# Side-chain replacements in a minibinder for a DUF7344 protein

The target is a DUF7344 domain-containing protein from Haloarculaceae, possibly a single domain of it. Its site is mostly helical, mixing hydrophobic side chains with arginines and histidines.

Target sequence: MVTDDPDGVAETTAQSQAEQLELLASKRRQTLLELLATSADDVHTLESLATAITQTEQGADLGARPAHRVCLFLRHVHLPKLDAADIVEYDPQQNVVECTGDGRLDRLLDATGR

Starting minibinder, 90 residues: SIDEEKAKKRALELAKEMDLTIPPLFIDKFRIVEKDGKRYAVVRFAPVKKPNEKVIAFVLDEELELVEIINKPAKEADKILEGGEIYPLQ

Structure prediction before any mutation:
Amino acid sequence: MVTDDPDGVAETTAQSQAEQLELLASKRRQTLLELLATSADDVHTLESLATAITQTEQGADLGARPAHRVCLFLRHVHLPKLDAADIVEYDPQQNVVECTGDGRLDRLLDATGR
Amino acid sequence: SIDEEKAKKRALELAKEMDLTIPPLFIDKFRIVEKDGKRYAVVRFAPVKKPNEKVIAFVLDEELELVEIINKPAKEADKILEGGEIYPLQ
Repeated sequence: MVTDDPDGVAETTAQSQAEQLELLASKRRQTLLELLATSADDVHTLESLATAITQTEQGADLGARPAHRVCLFLRHVHLPKLDAADIVEYDPQQNVVECTGDGRLDRLLDATGR
Repeated sequence: SIDEEKAKKRALELAKEMDLTIPPLFIDKFRIVEKDGKRYAVVRFAPVKKPNEKVIAFVLDEELELVEIINKPAKEADKILEGGEIYPLQ
């Protein structure tokens, strides 16, 4: 087996199996990916995603308040990872997330058997 | 005042919630900073593999609630921890 992994720089488009496993390693990030893939909208706010994830993780959620801690995790960890992998375009100034729409999200989720 | 041991324990709990794979006992910096008249605890985890890569530090308020995350290269994170505040506790 040959490793042909240059140091530190993924261009923009090719994903290795190791990168796919890393993107799927977080349960919260898998929930995020599934929400993005099933939504009719291509554009989301950070707050709407945090609320949806909180509701998914808690089951029965009586409020629509954004989960502050989930917002911080999305802003600083999950969305930057997805943006770097070209799955989404994340604008941290406006807190807006847009799916790139080029099929990468679907291909990533297909790797999980979905 | 912010209790260092409780702040570190809270930071470890937050690291687990984020699914971080950092060795959870490797907190390498702790600072009390002041901003806008309020005090915060900053708990930084050591870079596990490459010390010049991004580090994660949690900023906790006096109730130990997470207010902000610093996720930046170690040199930039050090500048934030060292450069900002009127009240260096340690």

All structures and binding effects here are model predictions, so experiments might show something different. Each mutant is compared with its parent, the best design up to that point.

## 1. What does L66K do in a binder loop?

Computed binding drops sharply. The parent's L66 rests against target L72 and F73, and its backbone hydrogen-bonds to target H68. The mutant cannot be placed reliably, perhaps because lysine brings charge onto a hydrophobic patch.

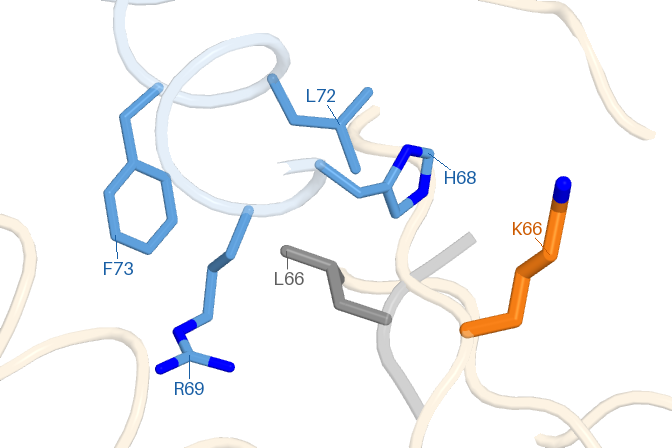
L66K overlaid on the parent's pose, with the old side chain gray, the new one orange, and target H68, R69, L72 and F73 blue. Each close-up shows one of several predicted models, with close polar atoms joined by dashes; the text follows the consensus of the predictions, so the two can differ.

## 2. How does L66F fare at the same spot?

It is predicted to be very damaging, and the model finds no convincing arrangement. Phenylalanine is hydrophobic too, so the patch at target L72 and F73 seems to need leucine's size and shape as well. L66 stays.

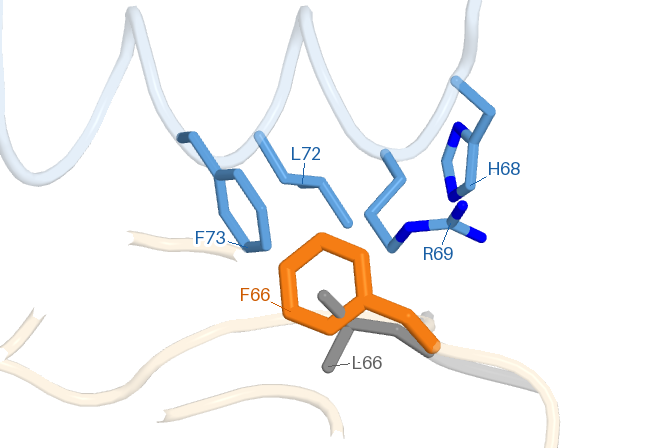
L66F overlaid on the parent's pose, beside target H68, R69, L72 and F73.

## 3. What follows from E17R in the first helix?

Computed binding goes down. The binder's E17 forms salt bridges with target R28 and R69 and touches F73. Arginine would probably repel those positive partners, and the mutant's placement is uncertain.

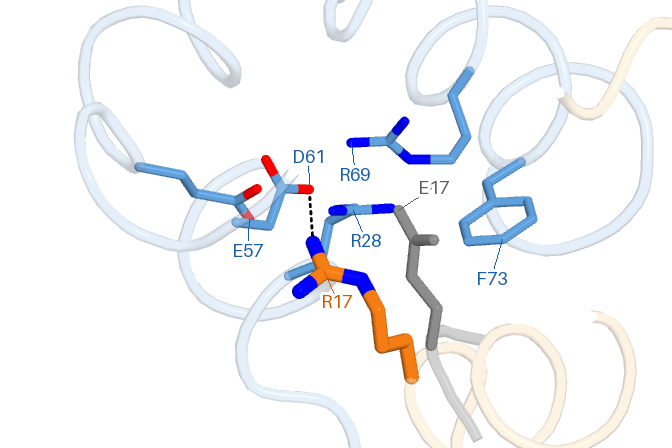
E17R with target R28, E57, D61, R69 and F73.

## 4. What happens with E68S in the fourth strand?

Computed binding goes up, making this mutant the parent. E68 hydrogen-bonds to target H76, whereas serine only grazes L72. Meanwhile, binder D19 gains a hydrogen bond to the target's K27 backbone, and binder L66 reaches target R69. The smaller side chain may let the binder settle better.

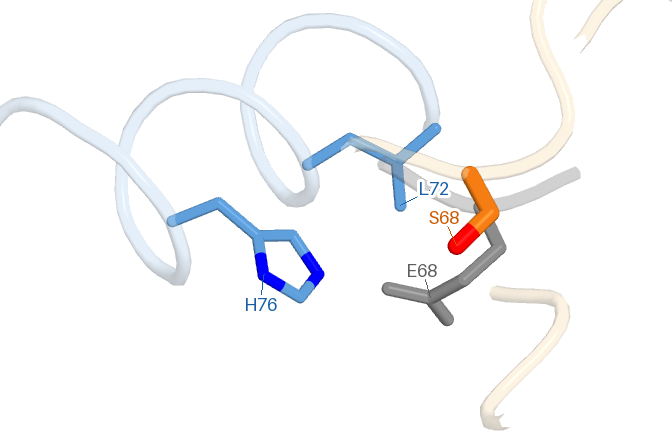
E68S beside target L72 and H76.

## 5. What does L89E do near the binder's end?

The replacement is predicted to be advantageous and is kept. Leucine has no lasting contact here, but glutamate forms a salt bridge with target R75, hydrogen-bonds to H76, and lies against L72 and H76. The backbone of binder Q90 also bonds to target H68, suggesting a newly anchored tail.

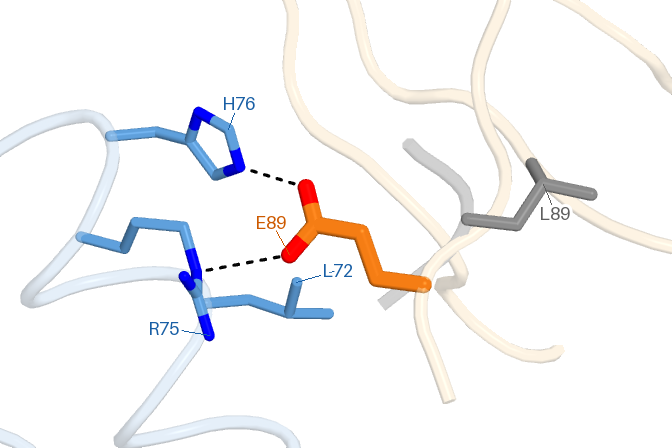
L89E with target L72, R75 and H76.

## 6. How does the fourth strand respond to I69Y?

Computed binding falls steeply. The binder's I69 nestles against target L72, F73 and H76, with a hydrogen bond from its backbone to H76. Tyrosine yields no dependable pose and may be too bulky for this space.

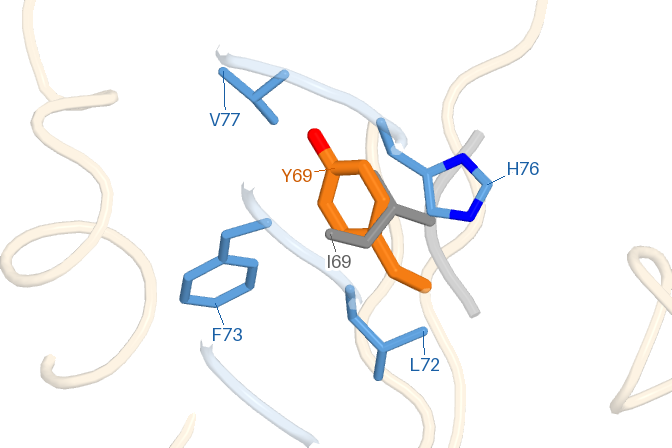
I69Y with target L72, F73, H76 and V77.

## 7. What about I69Q?

This is predicted to be severely damaging. Glutamine preserves the contacts with target H76 but loses L72 and F73, and the contacts gained with E68S disappear. A polar side chain apparently covers this hydrophobic surface poorly.

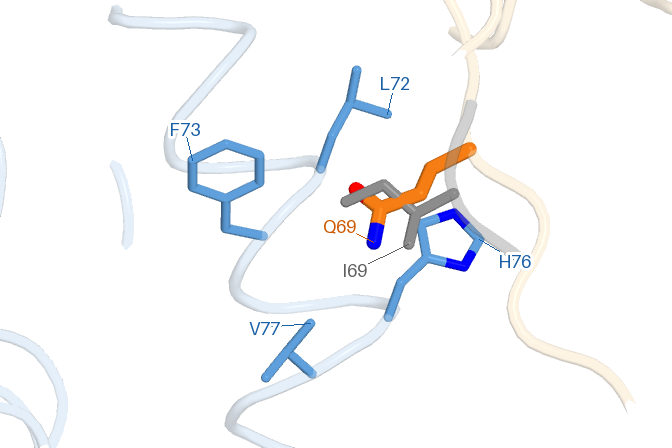
I69Q beside target L72, F73, H76 and V77.

## 8. And I69E?

Computed binding is far lower, and the model cannot settle on a complex. Burying charge against target L72 and F73 is probably costly. Together, these replacements suggest that the position needs a compact hydrophobic residue, and I69 remains.

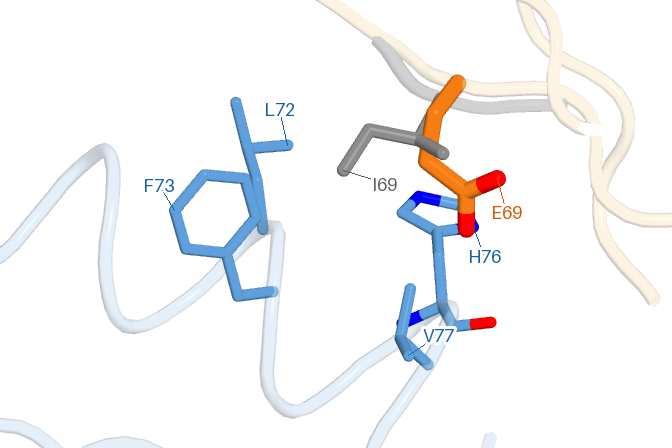
I69E overlaid on the parent's pose, with target L72, F73, H76 and V77.

## 9. What is the effect of K50H in a loop?

Computed binding is about the same, so the parent stands. Neither residue touches the target consistently, which likely explains the indifference.

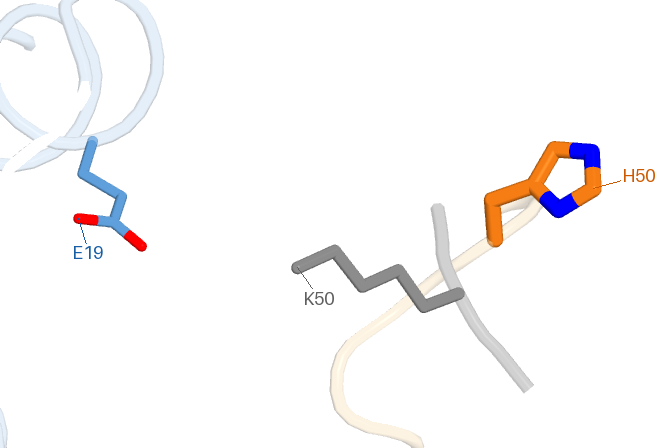
K50H with target E19.

## 10. How does E89F compare with the parent?

Computed binding goes down. Phenylalanine leans on target H68, giving up glutamate's contacts with L72, R75 and H76, while binder Q90 loses its backbone hydrogen bond. The ring's packing seems a poor exchange for the charge pairing.

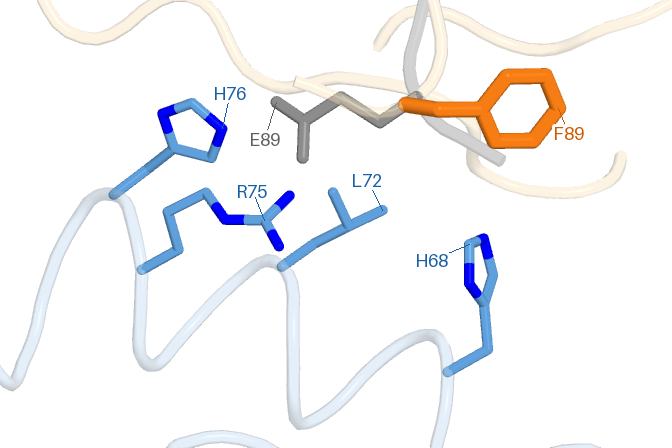
E89F with target H68, L72, R75 and H76.

## 11. What comes of N71Q in the fourth strand?

The predicted damage is large. Both amides hydrogen-bond to the backbone of target H76, but binder E89 loses its salt bridge to R75, hydrogen bond to H76 and contact with L72. The extra methylene may shift the binder enough to dislodge its tail.

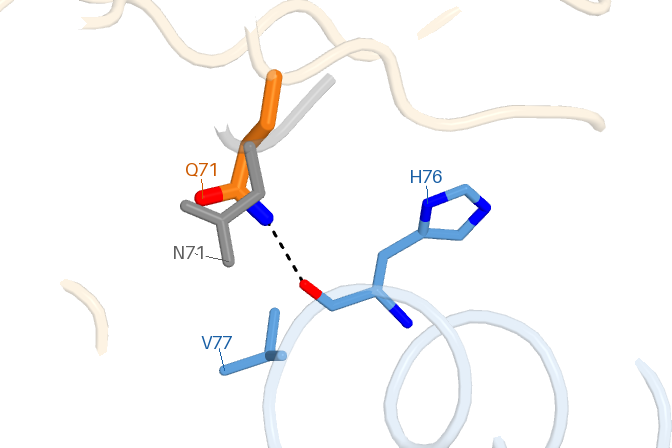
N71Q beside target H76 and V77.

## 12. What does L14F do in the first helix?

It is predicted to be tolerated, with little change, and is not carried forward. Leucine only brushes target R69 and F73 in this parent. Phenylalanine sits more fully against R69, without evident benefit.

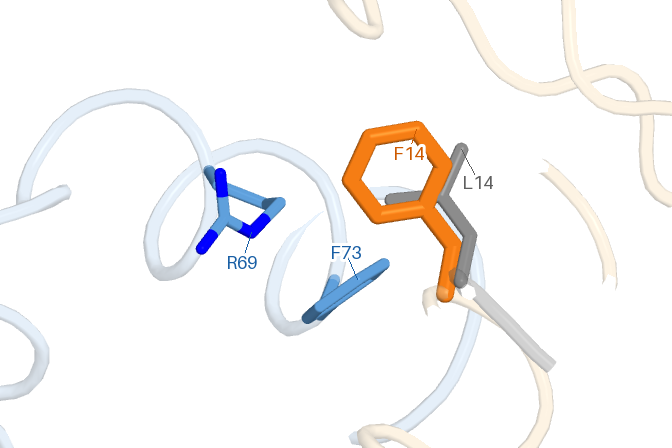
L14F with target R69 and F73.

## 13. How does M18G fare further along that helix?

Computed binding rises, and this mutant becomes the parent. Methionine lies against target F73 and V77, while glycine merely skims F73 and H78. However, binder L20 now meets V77, binder F58 meets F73, and binder D19 bonds to the target's R28 backbone, though Q90 lets go of target H68. Removing the side chain may let its neighbours approach.

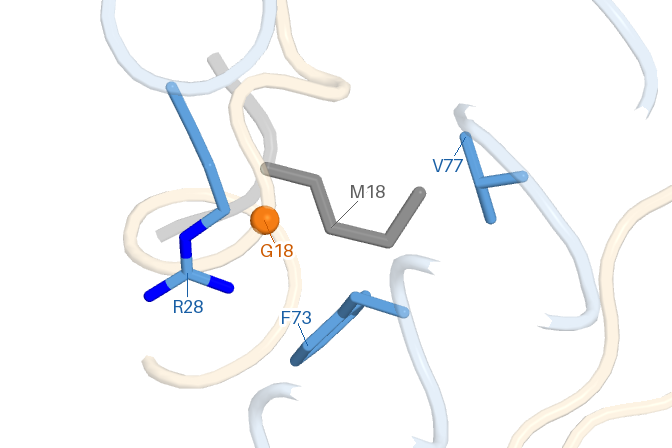
M18G with target R28, F73 and V77.

## 14. What happens when E89L restores the starting residue?

The reversal is predicted to be damaging. Glutamate's contacts with target L72, R75 and H76 vanish, and leucine makes no stable ones. This supports a preference for an acidic side chain here, and E89 is retained.

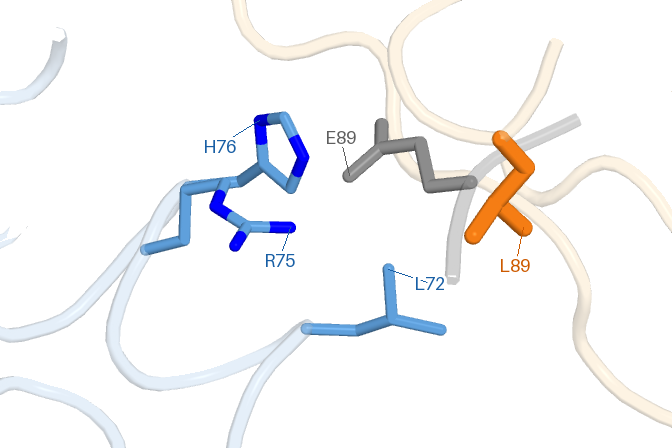
E89L beside target L72, R75 and H76.

## 15. What does D28P do in the first strand?

Computed binding hardly moves, and the parent is unchanged. Neither residue holds a contact with the target. Gains and losses around binder L14, E17 and D19 appear to balance out.

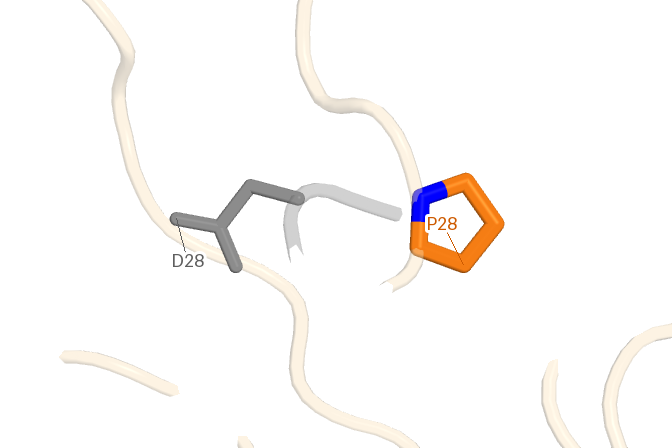
D28P, with no target residue near enough to draw.

## 16. How does D19Y affect the loop after the first helix?

Computed binding declines. Aspartate hydrogen-bonds to target S26 and the backbone of K27 and R28. Tyrosine bonds to S26 and K27 through its own backbone and lies against F73, V77 and H78. Binder G18 gains a backbone bond to H78, while binder E17 leaves F73. The new contacts apparently cannot replace aspartate's side-chain hydrogen bonds.

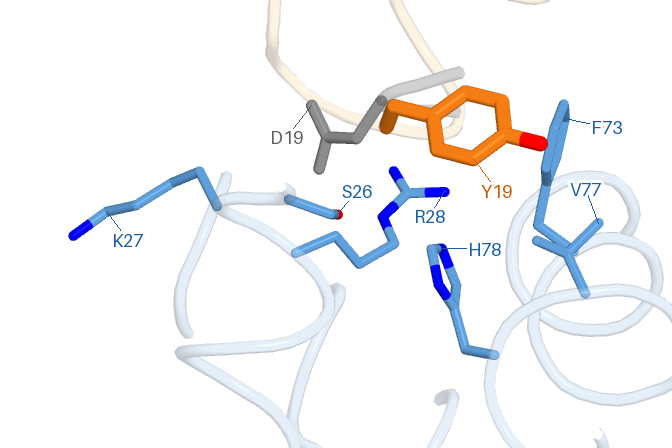
D19Y with target S26, K27, R28, F73, V77 and H78.

## 17. What results from A15V in the first helix?

Computed binding goes up, and the replacement is kept. Neither residue steadily touches the target, so direct contacts do not explain this. Valine may nudge the helix: binder L14 moves from target R69 to F73, and E17 settles against target R28. Binder E89 also gains a backbone bond to target H68, while D19 loses its bond to the R28 backbone.

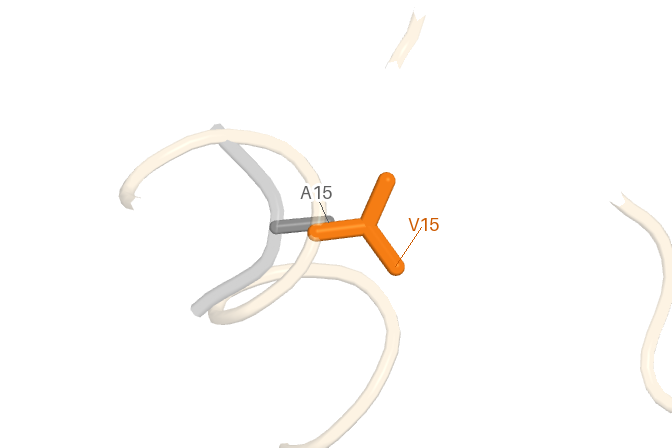
A15V, with no target residue within drawing range.

## 18. What does N71K do?

It is predicted to be damaging, so N71 stays. Lysine keeps the hydrogen bond to the target's H76 backbone, and binder D61 and E65 gain contacts with target R65. Yet binder E89 loses its backbone bond to H68 and its packing against L72 and H76. As with glutamine, a longer side chain seems to unsettle the tail.

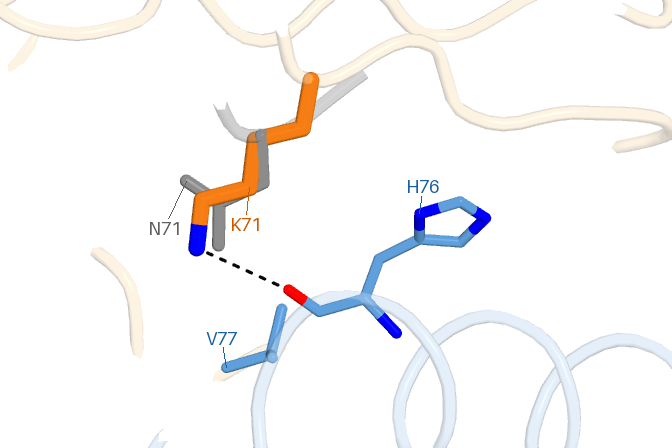
N71K beside target H76 and V77.

## Which design ranks highest?

The best design carries A15V, M18G, E68S and L89E. Its computed binding is far above that of the start, and its interface is predicted with confidence.

Final sequence: SIDEEKAKKRALELVKEGDLTIPPLFIDKFRIVEKDGKRYAVVRFAPVKKPNEKVIAFVLDEELELVSIINKPAKEADKILEGGEIYPEQ

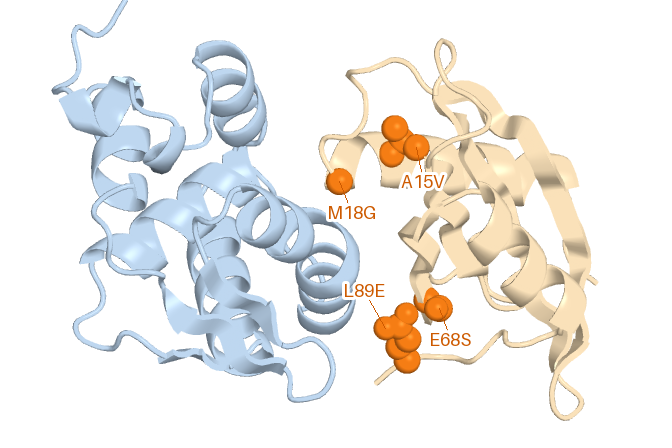
The final complex, with the target pale blue, the binder pale orange, and side chains that differ from the start as orange spheres.

## What does this target want from a binder?

The predictions favor aliphatic side chains, L66 and I69, against target L72 and F73, with binder L14 and F58 adding cover on F73. Acidic residues suit the surrounding rim: E17 pairs with target R28 and R69, D19 hydrogen-bonds to target S26, and E89 engages target R75 and H76. Asparagine at binder position 71 reaches the H76 backbone while leaving E89 in place. The models also prefer small residues at 18 and 68 and valine at 15, probably for indirect reasons.

They disfavor charged or aromatic residues at 66 and 69, glutamine at 69, positive charge at 17, tyrosine at 19, longer side chains at 71, and hydrophobic residues at 89.